# A nanobody interface with a PqqD family protein from Myxococcia

Target, a PqqD family protein from Myxococcia: MSSLKQNSSVHFRNFDEHLILLDPNNALLHQLNEVGARIWELCDGQHTANEIANTLAQEYDVSVEQAREDLEQFTTQLKAKNLVTVGSSATT

Starting binder, a 116-residue nanobody (VHH): QVQLVESGGGLVQPGGRLRLSCAASGFPISRHDMQWYRQSPGTERELVAAIRGRSGSTDYGDSVKGRFTISRDNAKTTVYLEMNSLKPEDTATYYCSADVDGFIYWGRGTQVTVSS

A model of the two together, with the target as the first chain:
Amino acid sequence: MSSLKQNSSVHFRNFDEHLILLDPNNALLHQLNEVGARIWELCDGQHTANEIANTLAQEYDVSVEQAREDLEQFTTQLKAKNLVTVGSSATT
Amino acid sequence: QVQLVESGGGLVQPGGRLRLSCAASGFPISRHDMQWYRQSPGTERELVAAIRGRSGSTDYGDSVKGRFTISRDNAKTTVYLEMNSLKPEDTATYYCSADVDGFIYWGRGTQVTVSS
């Protein structure tokens, strides 16, 4: 029952239909593609990886297996960049 | 860590040619879409050329079709832009970009100036 939650120190805004993440501690900007932006929105601490994968499969007309692969690749990058935290459950 | 570094820009006369390089690191370029964009002051950044990661198929902006060629060397992890028959309107900063695992990465750009 693990979930991903956006790191609260990361700011984000939409600009010309691109989502841009800003980490003020290191002044790095990260630009996300459409799928990455959608996954970021779902990293609210209230969705499991399976729930996110099912949502992506439905919204993008891909198999759940492909969505799970894409999700794993992206979330590995999010964790490596310290853009998300991993929680055991997060209902507040 | 994904990094893109452009090189090969410079000053060239109309009708001349240049070859731009984009050295990539941190990902396998054979699996990821990569692009060249350009931007002149006061304009929006425009797509010049793209190469699809898996298929290797290419696409070009209308203004450069037939004159520019995108290619890659997977062993050198480098994407190229061969620019022929250069015109003053090709003057711009040229940027390499890559779509890697949900993120869009950009190089710092290399300046191309076509002037007599």
């Amino acid at each position: 029952m693990s979930s991903l939650k956006q790191n609260s120190s990361v700011h984000f805004r939409n600009f010309d239909e691109h989502l841009i993440l800003l980490d003020p501690n290191n002044a790095l900007l990260h630009q996300l593609n459409e799928v990455g932006a959608r996954i970021w929105e779902l990293c609210d601490g209230q969705h499991t990886a399976n729930e996110i994968a099912n949502t992506l499969a439905q919204e993008y007309d891909v198999s759940v297996e492909q969505a799970r692969e894409d999700l794993e690749q992206f979330t590995t990058q999010l964790k490596a960049k310290n853009l998300v935290t991993v929680g055991s459950s997060a209902t507040t | 860590q994904v990094q893109l570094v452009e090189s090969g820009g410079g000053l060239v006369q109309p009708g001349g040619r240049l070859r731009l390089s984009c050295a990539a690191s941190g990902f396998p370029i054979s699996r990821h879409d990569m692009q060249w964009y350009r931007q002149s002051p006061g304009t929006e950044r425009e797509l010049v050329a793209a190469i699809r990661g898996r298929s290797g198929s290419t696409d070009y902006g209308d203004s450069v079709k037939g004159r520019f060629t995108i290619s890659r060397d997977n062993a050198k992890t480098t994407v190229y832009l061969e620019m022929n028959s250069l015109k003053p309107e090709d003057t711009a900063t040229y940027y390499c970009s890559a779509d890697v695992d949900g993120f869009i990465y950009w190089g710092r750009g290399t300046q191309v100036t076509v002037s007599s």

The site on the target comprised strand residues H18, H30, Q31 and L32, loop residues N33 and L83, and a helical surface including V35, G36, I39, D70, L71, Q73, F74, Q77, L78 and K81. The starting binder engaged it through CDR3, with a further hydrogen bond from framework residue W106 to target Q31. Numbering is sequential along each chain and follows no antibody scheme.

All structures and outcomes were computed rather than measured, with each change judged from the predicted interface. Each variant was built on the running best.

## CDR3 along the target strand and helices

The first replacement, I104L, altered a binder residue that made a main-chain hydrogen bond with target Q31 and lay against Q31, L32 and N33. The modelled interaction became weaker. The variant could not be placed reliably, but β-branched isoleucine may have supported an extended backbone better than leucine.

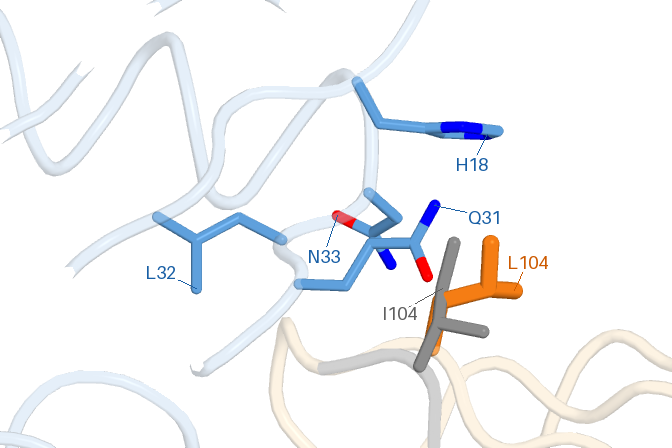
I104L is shown with target H18, Q31, L32 and N33, with the old side chain gray, the new one orange and target residues blue. The close-ups each come from a single predicted structure, whose polar contacts are dashed; only those that persist from model to model count as bonds in the text.

G102Y and F103W were introduced together. The glycine had offered only a main-chain hydrogen bond to target N33, while the phenylalanine touched target H30, L32, F74, Q77, K81 and L83. This variant outperformed the start in silico and became the running best. Y102 kept the backbone bond and covered target V35, G36, I39, D70 and F74, and W103 added contact with target L78 and a hydrogen bond to Q77. Binder D101 also gained a backbone hydrogen bond to target N33, and W106 settled against target Q31. The larger rings probably filled the helical surface more completely, although their contributions were not separated.

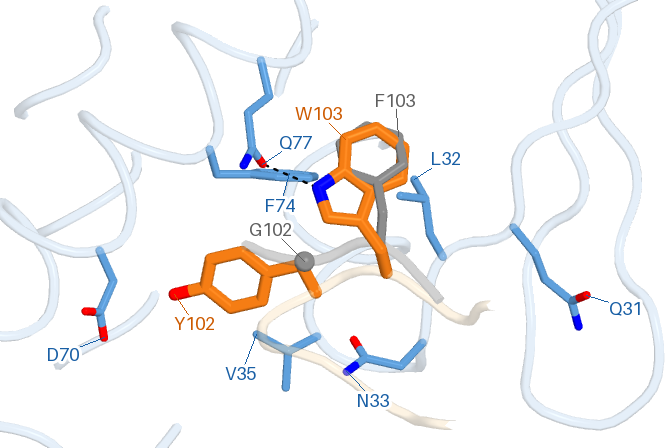
G102Y and F103W are shown with target Q31, L32, N33, V35, D70, F74 and Q77.

Y102I and W103Q replaced both of these rings, which shared contact with target F74. The modelled interaction was far weaker, and no dependable pose emerged. Loss of aromatic surface against a largely nonpolar patch was a plausible cause.

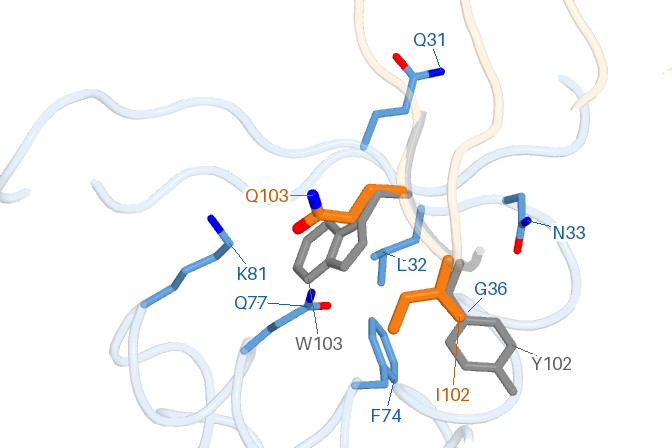
Y102I and W103Q are laid onto the earlier design's pose, near target L32, N33, G36, F74, Q77 and K81.

D99N and I104Y changed the flanking positions, where the aspartate hydrogen-bonded to target N33 and the isoleucine touched target H18, Q31, L32 and N33. The pair underperformed by a wide margin in silico. Without a trustworthy pose, the lost charge could not be distinguished from possible crowding by tyrosine.

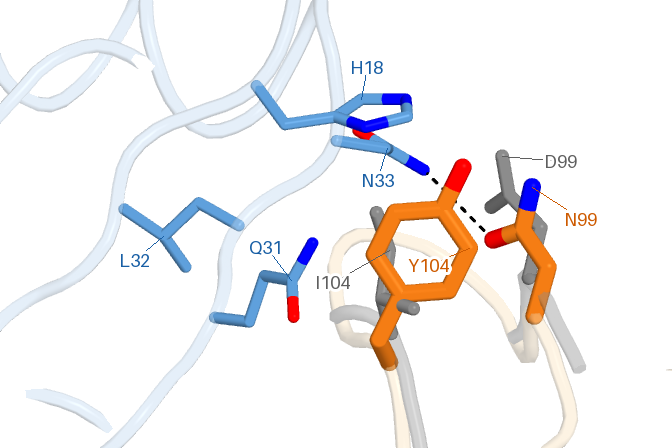
D99N and I104Y are shown with target H18, Q31, L32 and N33.

## Around target N33 and D70

In D101G with Y102L, both original residues had backbone hydrogen bonds to target N33, and the tyrosine also covered the helices. The modelled interaction weakened, and the binder's placement was uncertain. Glycine may have loosened the loop, while leucine offered less surface than the ring.

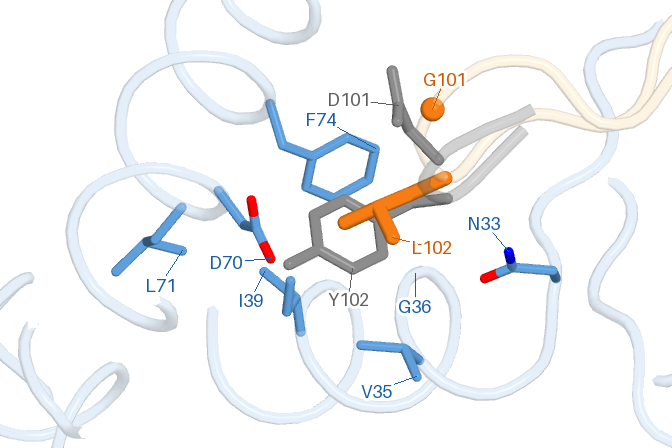
D101G and Y102L are shown with target N33, V35, G36, I39, D70 and F74.

D99L and Y102I replaced a hydrogen-bond partner of target N33 and the ring beside target G36. This variant heavily underperformed the running best in silico. Its contacts could not be assigned, although a leucine side chain cannot hydrogen-bond as aspartate does.

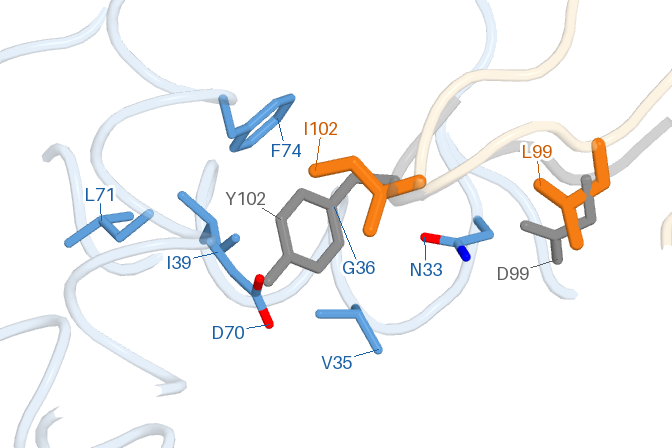
D99L and Y102I are shown with target N33, V35, G36, I39, D70 and F74.

The same two residues, both bonded to target N33, were next changed by D99S and Y102P. A weaker modelled interaction resulted, again without a reliable pose. Proline lacks an amide hydrogen and restricts the backbone, so it may have disturbed pairing with target N33, while serine has less reach than aspartate.

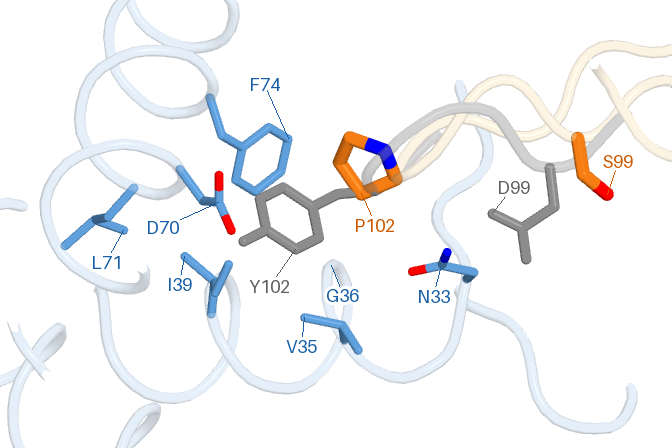
D99S and Y102P are shown with target N33, V35, G36, I39, D70 and F74.

D101I alone replaced an aspartate whose only contact was a backbone hydrogen bond to target N33. The modelled interaction grew stronger, and the replacement was carried forward. I101 retained that bond and rested against target D70, although binder W106 lost its close packing with target Q31. Removing a negative charge near the acidic D70 and adding nonpolar surface could both have helped.

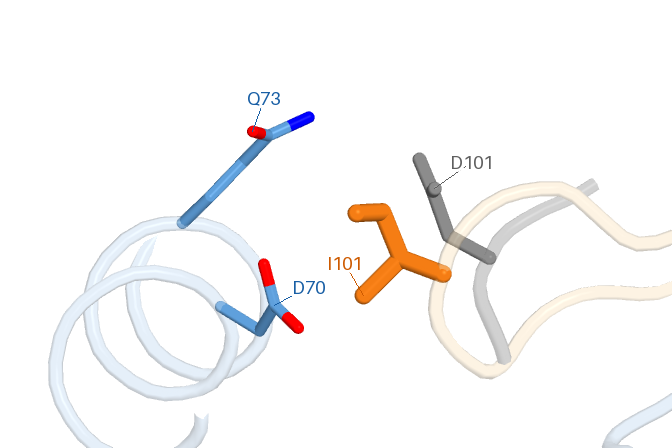
D101I is shown with target D70 and Q73.

D99H and Y102E then replaced the aspartate bonded to target N33 and the tyrosine, whose contacts now included target L71. The variant underperformed severely in silico and could not be positioned with confidence. Glutamate may have been repelled by target D70, but the effect of histidine was not separable.

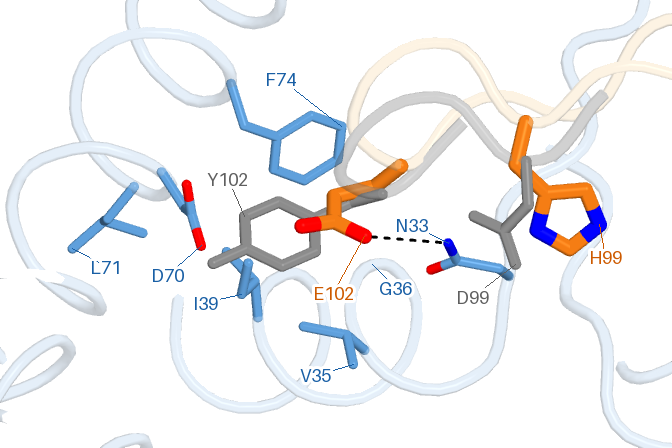
D99H and Y102E are shown with target N33, V35, I39, D70, L71 and F74.

I101F and Y102F altered two neighbours that both touched target D70. The modelled interaction became much weaker. F101 contacted target Q73 instead of D70, whereas F102 kept the tyrosine's contacts except target L71. These modest shifts did not explain the size of the loss, which could have reflected added bulk at 101, the missing hydroxyl at 102, or both.

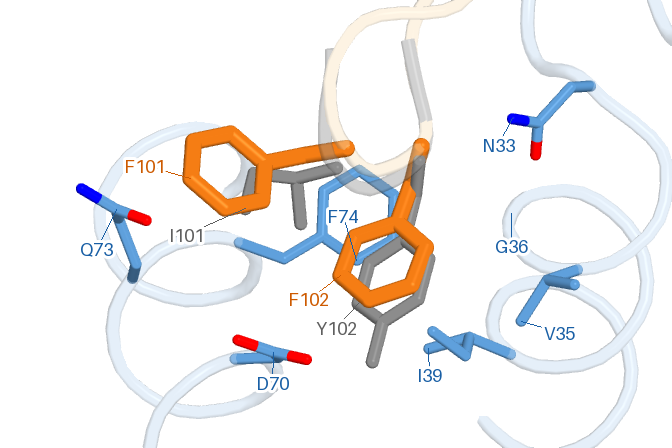
I101F and Y102F are shown with target N33, V35, I39, D70, Q73 and F74.

## The strand edge and the surface near target Q77

P28T changed a CDR1 residue with no persistent target contact, and the accompanying W103F changed the ring lying among target H30, L32, F74, Q77, L78 and K81. The modelled interaction was essentially unchanged, and neither replacement was kept. F103 lacked the contact with target L78 and the hydrogen bond to Q77, while binder I101 gained contact with target F74 and lost its bond to N33. Either aromatic residue thus appeared acceptable at 103.

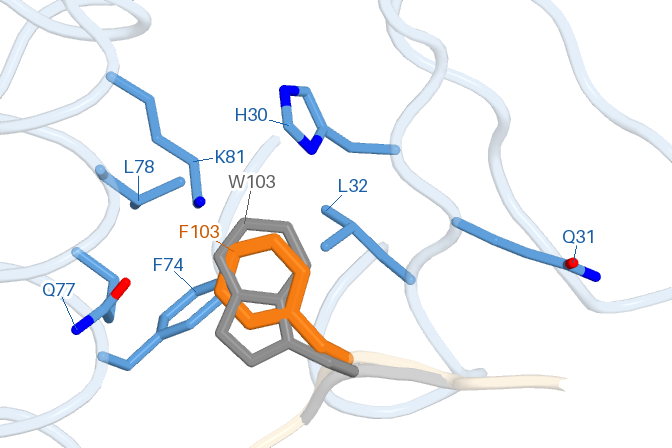
W103F is shown with target H30, L32, F74, Q77, L78 and K81.

S57R, at a CDR2 position without stable target contact, was paired with I104V, where isoleucine touched target H18, Q31, L32 and N33. The variant outperformed the running best in silico and took its place. V104 kept the main-chain bond to target Q31 and contact with Q31 and N33, while R57 also made no lasting contact. Valine preserved β-branching, which may have suited the strand pairing, but the contacts did not account for the gain, and neither replacement could be credited alone.

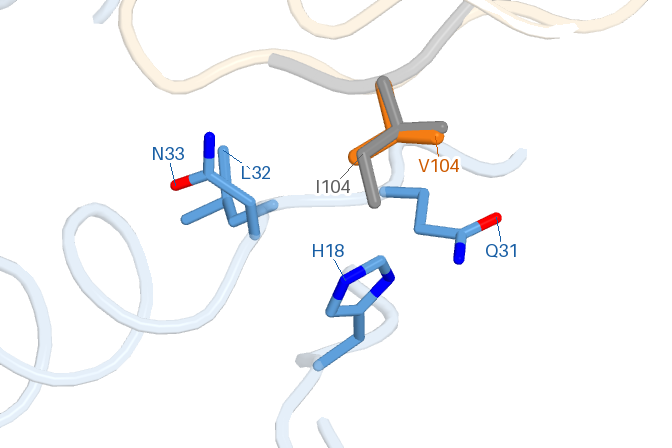
I104V is shown with target H18, Q31, L32 and N33.

W103N put a small amide in place of the indole that reached from target H30 and L32 to L78 and K81. The modelled interaction weakened sharply. N103 hydrogen-bonded to target H30 and Q77 and still touched F74, but no longer reached L32, L78 or K81, and binder I101 lost its bond to target N33. Polar bonds apparently could not compensate for the lost nonpolar contact.

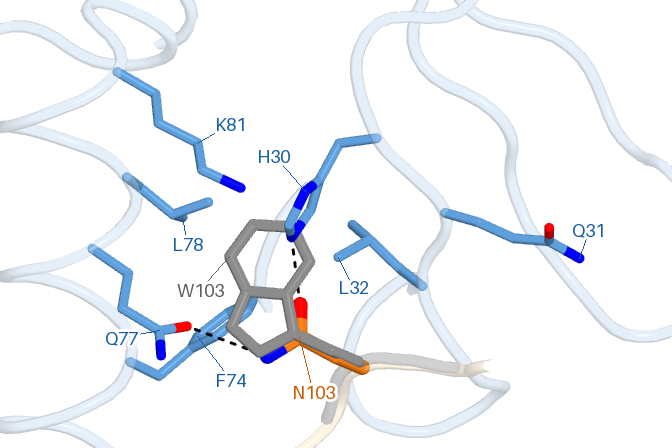
W103N is shown with target H30, L32, F74, Q77, L78 and K81.

## The helical face and its polar borders

I101D and Y102I replaced the isoleucine touching target D70 and Q73 and the tyrosine spanning the helices. In silico, the variant underperformed greatly. D101 hydrogen-bonded to target Q73 and Q77, and I102 contacted target L32, G36, F74 and L78 but not V35, I39 or D70. Binder W103 exchanged contact with target F74 for L83. The returning negative charge and the rearranged packing may both have contributed.

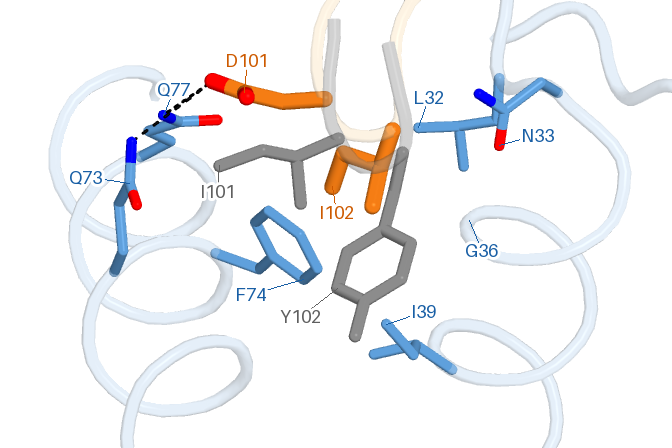
I101D and Y102I are shown with target L32, N33, G36, I39, Q73, F74 and Q77.

I101R and Y102Q made the same pair, both in contact with target D70, more polar. The modelled interaction was much weaker. R101 hydrogen-bonded to target Q73, but Q102 lay against only target G36 and F74, and binder D99 lost its bond to target N33. Reduced coverage of the helices was a likely factor.

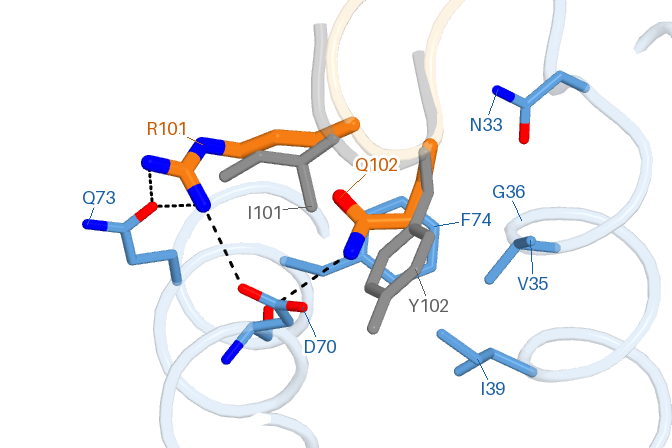
I101R and Y102Q are shown with target N33, V35, G36, I39, D70, Q73 and F74.

Y102R alone replaced the ring covering target V35, G36, I39, D70 and F74. It underperformed the running best by a large margin in silico. Arginine kept the backbone bond and most contacts, and even formed a salt bridge with target D70. The cost of burying a flexible, charged side chain on a mostly nonpolar surface may have outweighed that pairing.

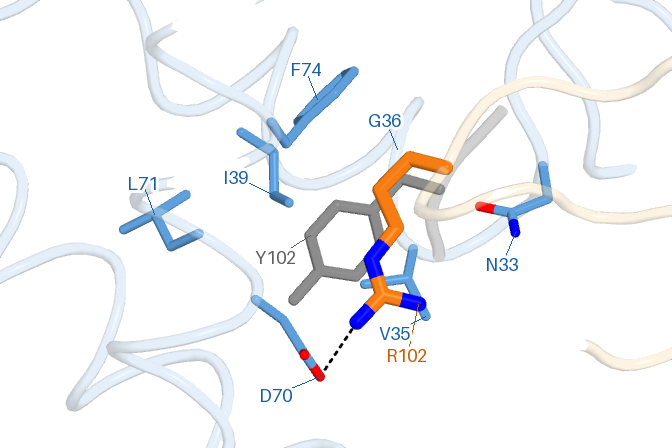
Y102R is shown with target N33, V35, G36, I39, D70 and F74.

D99E and V104E changed the residues hydrogen-bonded to target N33 and Q31, respectively. A far weaker modelled interaction followed. E99 still bonded to target N33, and E104 kept its main-chain pairing while adding hydrogen bonds to target H18 and Q31. The contacts did not explain the decline, although desolvating and ordering the glutamates may have been costly.

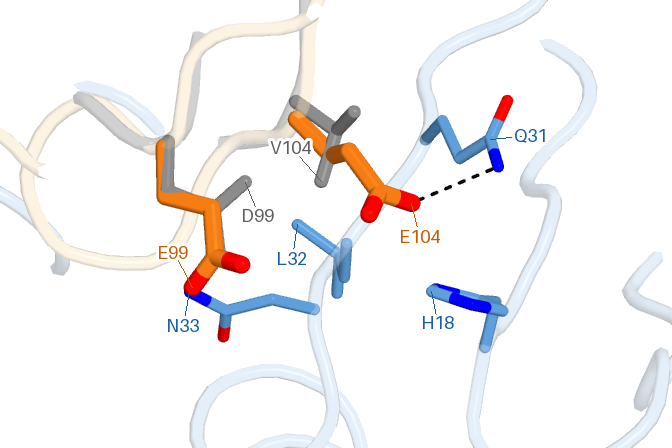
D99E and V104E are shown with target H18, Q31, L32 and N33.

## The whole interface

The best design overall carried S57R, D101I, G102Y, F103W and I104V. It far outperformed the start in silico, and its interface was predicted with moderate confidence.

Final sequence: QVQLVESGGGLVQPGGRLRLSCAASGFPISRHDMQWYRQSPGTERELVAAIRGRSGRTDYGDSVKGRFTISRDNAKTTVYLEMNSLKPEDTATYYCSADVIYWVYWGRGTQVTVSS

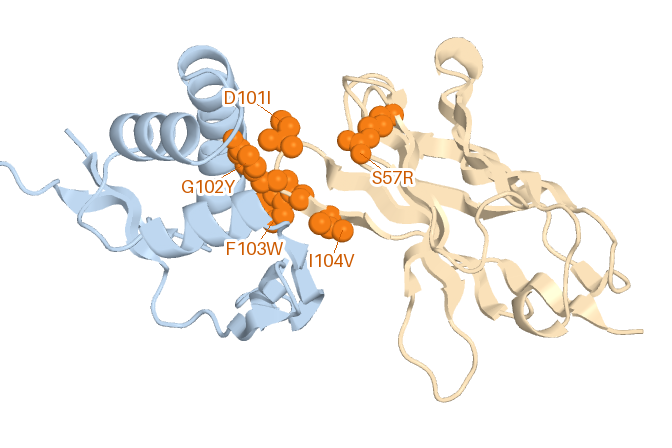
The final complex is shown with the target pale blue, the binder pale orange and side chains that differ from the start as orange spheres.

The predictions favored a CDR3 whose backbone paired with target N33 and Q31 through binder positions 102 and 104, while adjacent aromatic residues covered the surface around target F74. Tyrosine was preferred at 102, where every variant that removed it underperformed, although only Y102R tested the position alone. Position 103 called for a large ring, either tryptophan or, apparently, phenylalanine. On the flanks, isoleucine was favored over aspartate at 101, and a β-branched nonpolar residue suited 104. Binder D99 and W106 supplied hydrogen bonds to target N33 and Q31, but D99 was never replaced alone and W106 was never varied.

The predictions argued against trading either ring for a polar or charged side chain, and variants with aliphatic residues at 102 also fared poorly. Added hydrogen bonds or a salt bridge did not make up for lost aromatic contact in the modelled interaction.